User: The target is a cupin type-2 domain-containing protein: MSILSIESSFIQIRDYIEYPSLGILSKVLLKDCNCQYTLFCLAEGTKISEHTANRNAIINVLEGEGLLILEEKKITLIQGIFAVIPSNAPHSLHAHTNLSFLLTLSANS

The starting nanobody, numbered sequentially along its chain, is: EVQLVESGGGLVQPGGSLRLSCAASGFPFHLFAMSWVRQAPGKGLEWIGEIDFLGDTNYNPSLKSLVTISRDNSKNTLYLQMNSLRAEDTATYYCTAEQSYETPGRKPLVYWGQGTTVTVSS

Co-folded model of the target and the binder:
């Protein structure tokens, strides 16, 4: 279940960041029929395999360092990066350190 | 212990519909890509489609109009809806799970269920 529901509310996202010893820990912050907001926390060395998605995705890096390969372009992930991954664009992601980001998925028009 | 248990198979008439379920346990279901694969008697494996860890689907083009794959992460369950069933859809249907991420020095984990049999016959 999501941490929040659709109503006036807030959280400090950094309070929810925690890293597993290996792999990924994710937390759904908010979900409705159009959008999903998920906090992803990757342990150092974790890779998300190349894939596509049917929805547009936005990555907001909260802390750590990594690499996003998006349509063969290399985008260095550091705090503050706002990366747009269009639907059907091939991408993969590597965590060079413990890496956390907010993933926003939105339905296509 | 990792388990993938398919259910919902059985005898159905041509033109009918059937929904299969795959109950998962023993692994972080929401981080795995889930797929359906079938094997007709005497034939090889045929990929039906997949639903990734984010909920996006991809289908075998020859089956796309007849099937819908969905998942419910709160129930650790994968679904296959099949419509307009034909005799050629008679097969054992398997669910599979593949880890969507890699960790250093470890191969992505892949799991298979034992299958459920669907028979389409008059």

Reply: Every structure and outcome here comes from computational prediction, not from measurement.

User: What is the expected outcome of L54N+T57V, taking the starting design as the reference?

Reply: Binding is likely impaired. In the reference, the binder's CDR2 residue Leu54 rests against target Leu105, and the backbones of binder Leu54 and Thr57 hydrogen-bond to target Arg55 and Asn54, respectively. The mutant cannot be placed reliably, so neither edit can be blamed alone. Both are dropped.

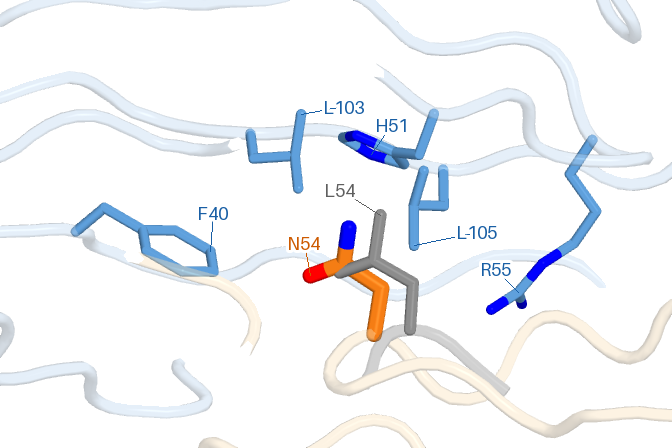
L54N is shown with target Phe40, His51, Arg55, Leu103 and Leu105, with the old side chain gray, the new one orange and target residues blue. Throughout, dashed lines are the polar contacts of just the one model drawn; some don't hold up in repeat predictions, and the text doesn't count them.

User: How does Y101F alter the way the binder recognises the target?

Reply: Predicted recognition is essentially unchanged. Either ring at this CDR3 position lies against target Gly23, Ile24 and Thr46, which suggests that the hydroxyl adds little. The reference keeps tyrosine.

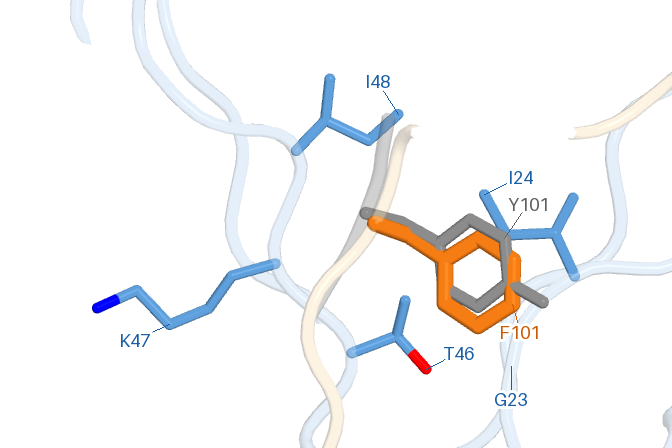
Y101F is shown with target Gly23, Ile24, Thr46, Lys47 and Ile48.

User: Would you expect D52S to loosen the binder's hold?

Reply: No, the predicted hold is far tighter, and this mutant becomes the reference. In CDR2, Asp52 only grazes target Thr52, whereas serine hydrogen-bonds to that residue's backbone. A small, neutral donor probably suits this spot better than a carboxylate.

The surrounding contacts shift too. Binder Leu54 gains packing against target His51 and Ala53 and loses its backbone bond to target Arg55. The backbone of binder Gly55 now bonds to target Asn54, while binder Asp56 loses its bond to that residue's backbone.

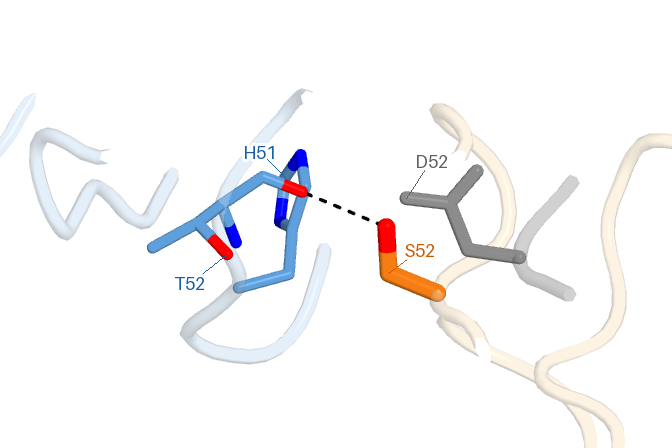
D52S is shown with target His51 and Thr52.

User: Report the expected outcome of S52H relative to the reference.

Reply: Binding is likely impaired, so serine stays. The new histidine leans against target His51 but gives up the hydrogen bond to the backbone of target Thr52. Packing by a bulkier group apparently does not repay that loss.

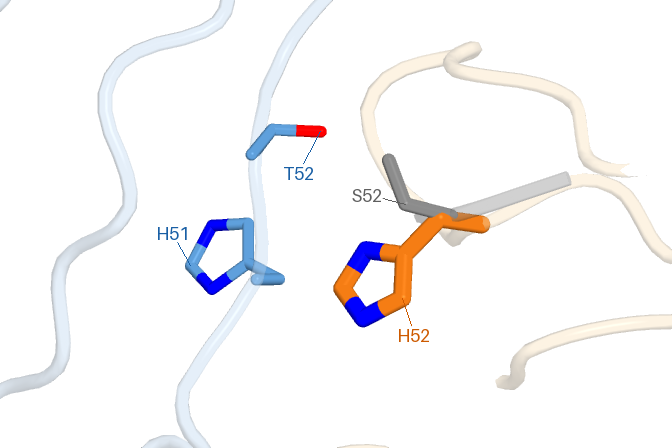
S52H is shown with target His51 and Thr52.

User: How does S100V alter recognition?

Reply: Modelled recognition is about the same, and the edit is not kept. This CDR3 residue hydrogen-bonds to target Ser49 through its main chain, which valine can do just as serine does.

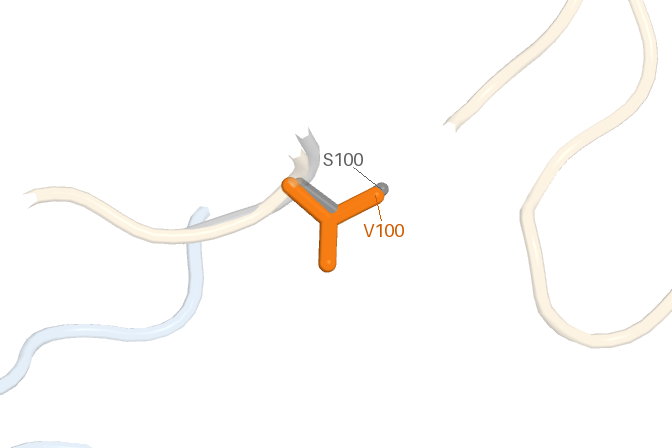
S100V is shown with no target residue near enough to draw.

User: Would you expect Y101M to loosen the hold?

Reply: Yes, it is predicted to loosen greatly, so tyrosine stays. In the reference, binder Tyr101 covers target Gly23, Ile24, Thr46 and Ile48. The mutant has no dependable pose to inspect, but flexible methionine may be a poor substitute for a flat ring on this largely nonpolar patch.

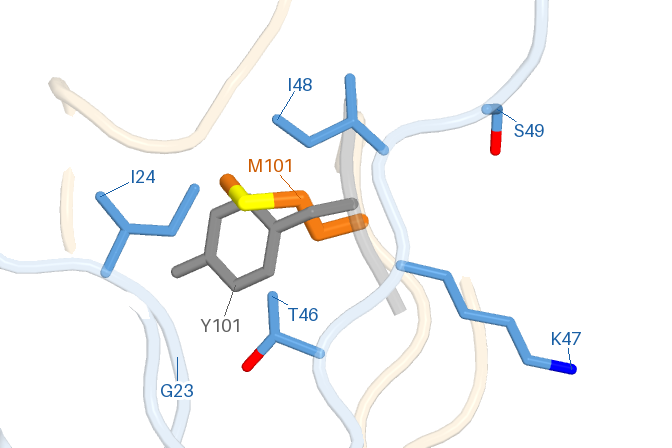
Y101M is shown with target Gly23, Ile24 and Thr46 through Ser49.

User: What is the expected binding outcome of Y101W?

Reply: It is likely impaired, and the reference stands. Tryptophan reaches the same target residues as tyrosine, so the contacts alone do not explain the drop. Since phenylalanine is tolerated, the patch may fit a single ring best.

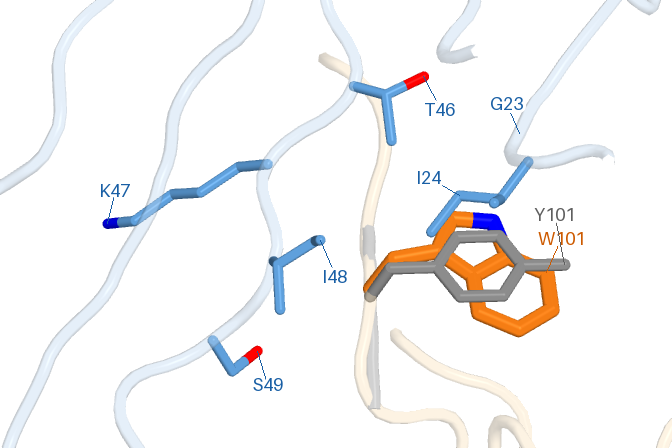
Y101W is shown with target Gly23, Ile24 and Thr46 through Ser49.

User: What does F53Y do to recognition?

Reply: Predicted recognition worsens, so CDR2 keeps Phe53. Both rings sit against target Ile48 and His51, and tyrosine adds a hydrogen bond to that histidine. The contacts give no clear reason for the decline, though stripping water from the hydroxyl might cost more than the bond returns.

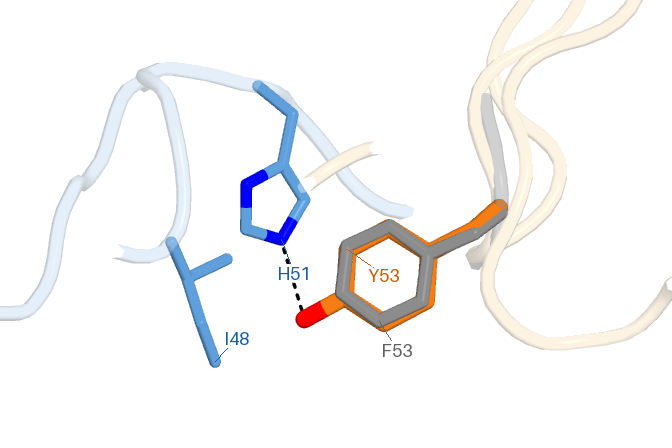
F53Y is shown with target Ile48 and His51.

User: Would you expect G55Y to weaken the binder's grip?

Reply: No, the modelled grip tightens, making this the new reference. Binder Gly55 offers only a backbone hydrogen bond to target Asn54. Tyrosine instead packs against target Asn54 and Leu105 and hydrogen-bonds to target Gln36, plausibly using surface that glycine cannot reach.

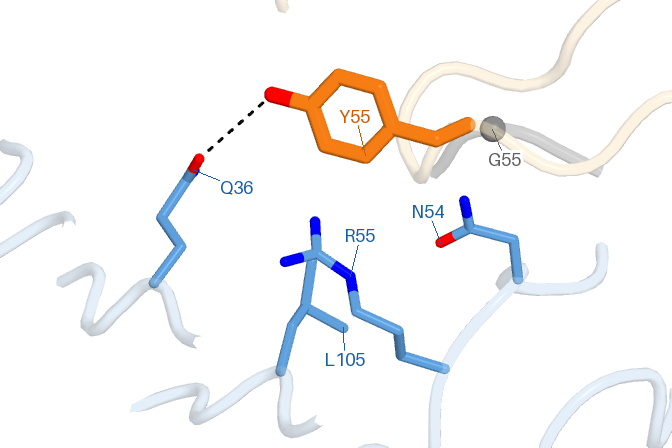
G55Y is shown with target Gln36, Asn54, Arg55 and Leu105.

User: Report the expected outcome of D56G.

Reply: Binding is likely improved, and the edit is carried forward. Binder Asp56 hydrogen-bonds to target Thr52 and Asn88 and lies along target Thr52, Ala53 and Asn54. Glycine trades all this for a main-chain bond to the backbone of target Thr52, while binder Tyr55 loses touch with target Leu105. Removing the side chain seems to let the two backbones pair, which may outweigh the lost contacts.

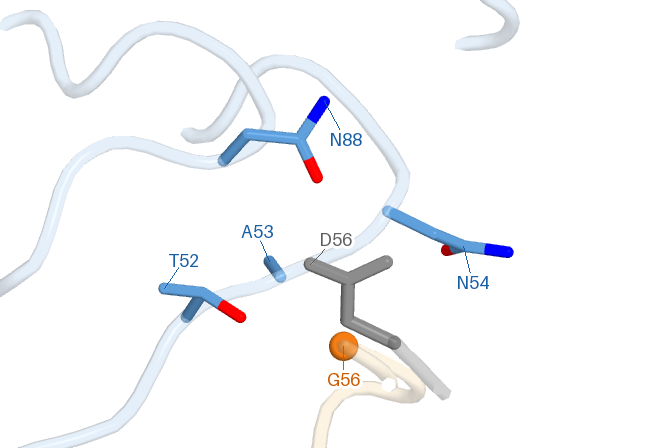
D56G is shown with target Thr52, Ala53, Asn54 and Asn88.

User: How does Y55E+E98K alter recognition?

Reply: Computed recognition improves, and both edits join the reference. Like the tyrosine before it, binder Glu55 rests on target Asn54, but it also forms a salt bridge with target Arg55. Position 98 in CDR3 makes no lasting target contact as either glutamate or lysine. The charge pairing is a tempting explanation, but the edits arrive together and neither can take sole credit.

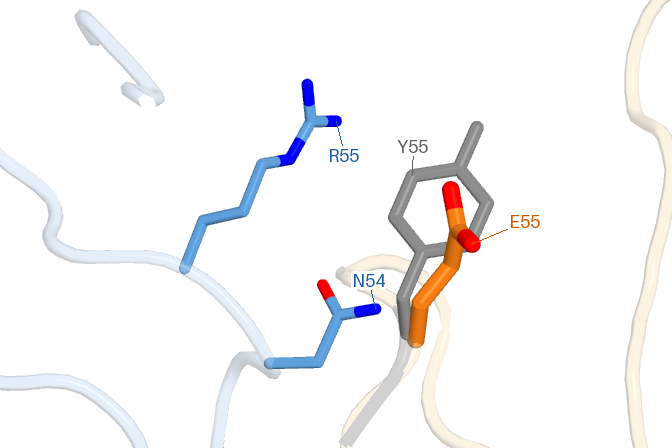
Y55E is shown with target Asn54 and Arg55.

User: Would you expect G56P to loosen the hold?

Reply: Yes, the predicted hold is far looser, so glycine stays. Proline touches target Thr52, Ala53 and Asn54, but the backbone pairing disappears, as might follow from its rigid ring and missing amide hydrogen. Binder Ser52 also loses its contacts with target His51 and Thr52, and target Phe40 now meets binder Leu31 in place of binder Phe53.

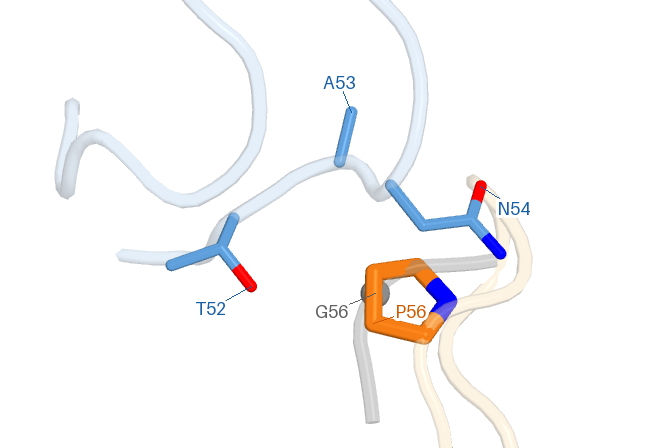
G56P is shown with target Thr52, Ala53 and Asn54.

User: What is the expected outcome of G56S?

Reply: Binding is likely impaired, and the edit is dropped. Serine hydrogen-bonds to target Thr52 and packs against it and Ala53, yet the backbone pairing is again lost. Binder Ser52 parts from target His51, and binder Glu55 swaps its packing against target Asn54 for a backbone hydrogen bond. Even a small side chain appears to be too much here.

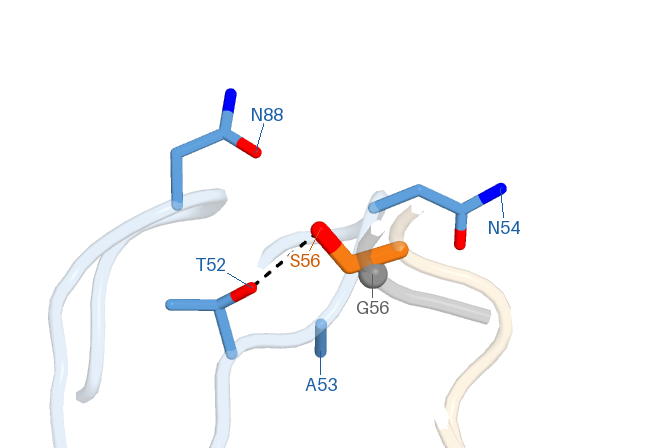
G56S is shown with target Thr52, Ala53, Asn54 and Asn88.

User: How does E55D affect recognition?

Reply: Predicted recognition is about the same, and the reference keeps glutamate. The shorter aspartate still touches target Asn54 but lacks the salt bridge to target Arg55. That casts doubt on the bridge as the source of the gain from Y55E+E98K.

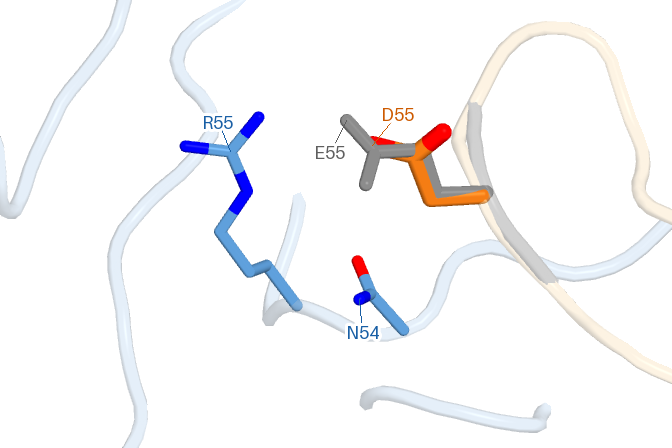
E55D is shown with target Asn54 and Arg55.

User: Would you expect G56D+Y101F to loosen the hold?

Reply: Yes, the computed hold loosens sharply, and neither edit is kept. Binder Asp56 regains its contacts with target Thr52, Ala53, Asn54 and Asn88 at the expense of the backbone pairing. Binder Ser52 and Glu55 stop packing against target His51 and Asn54, respectively, while binder Phe101 keeps tyrosine's contacts. The single edits point to G56D as the likelier cause, although they come from earlier references.

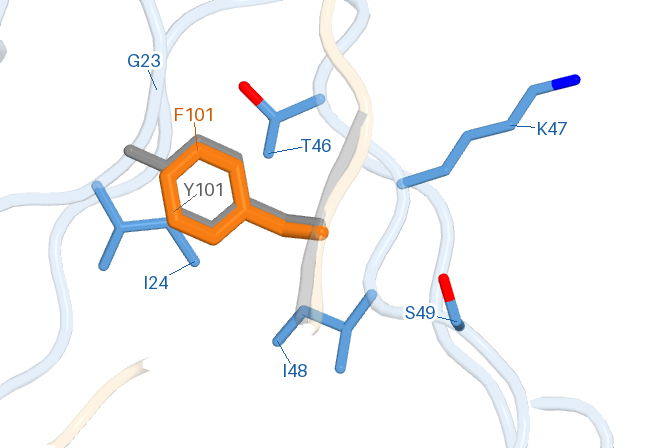
Y101F is shown with target Gly23, Ile24 and Thr46 through Ser49.

User: Report the expected outcome of S100T+T103L.

Reply: Binding is likely impaired, so the reference stands. In CDR3, Thr100 preserves the main-chain bonds to target Ser49, Leu103 touches target Leu22 as threonine does, and binder Glu102 gains a hydrogen bond to target Ser49. These contacts do not account for the decline.

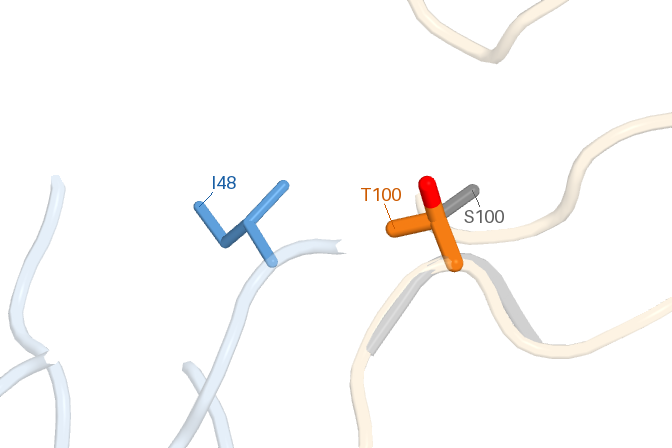
S100T is shown with target Ile48.

User: How does S100T alone alter recognition?

Reply: Modelled recognition is essentially unchanged, and serine stays. The main-chain bonds to target Ser49 persist, as they do with valine. This implicates T103L in the previous result, either alone or in combination with S100T.

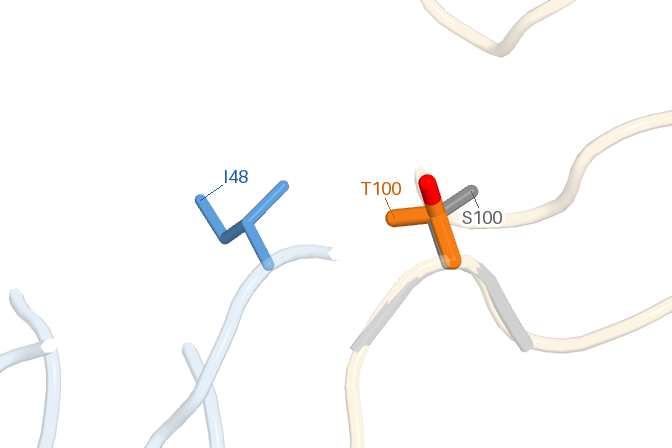
S100T is shown with target Ile48.

User: Which design ranks best overall?

Reply: The best carries D52S+G55E+D56G+E98K: EVQLVESGGGLVQPGGSLRLSCAASGFPFHLFAMSWVRQAPGKGLEWIGEISFLEGTNYNPSLKSLVTISRDNSKNTLYLQMNSLRAEDTATYYCTAKQSYETPGRKPLVYWGQGTTVTVSS

It is predicted to bind far better than the starting design, and its interface is modelled with confidence.

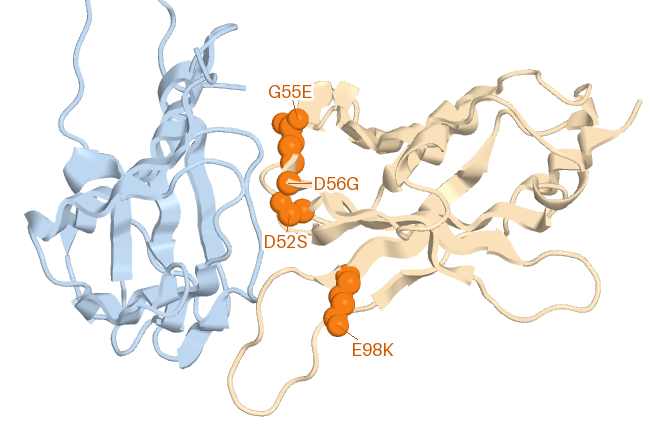
The final complex is shown with the target pale blue, the binder pale orange and the side chains that differ from the start as orange spheres.

User: What does this target want from a binder?

Reply: The predictions favor backbone pairing supported by nonpolar packing. In CDR2, Leu54 and Gly56 pair with the main chain of target Asn54 and Thr52, respectively. Binder position 56 does best with no side chain, and position 52 with serine, a small hydrogen-bond donor. Binder Phe53 covers target Phe40, Ile48 and His51, while binder Leu54 meets target His51, Ala53 and Leu103. Binder position 55 seems to benefit from a side chain against target Asn54, with the salt bridge optional.

In CDR3, positions 100 and 102 pair with the backbone of target Ser49 and Lys47, and position 100 accepts serine, threonine or valine. Binder position 101 favors a single aromatic ring over target Gly23, Ile24, Thr46 and Ile48. Binder Thr103 and Arg106 touch target Leu22, and binder Pro104 touches target Gly45. In CDR1, His30 and Leu31 meet target Ser26 and Ile24, though no mutant tests them.

On the binder, the predictions disfavor aspartate or histidine at 52, tyrosine at 53, aspartate, serine or proline at 56, and methionine or tryptophan at 101. They also count against L54N+T57V as a pair, and probably against leucine at 103.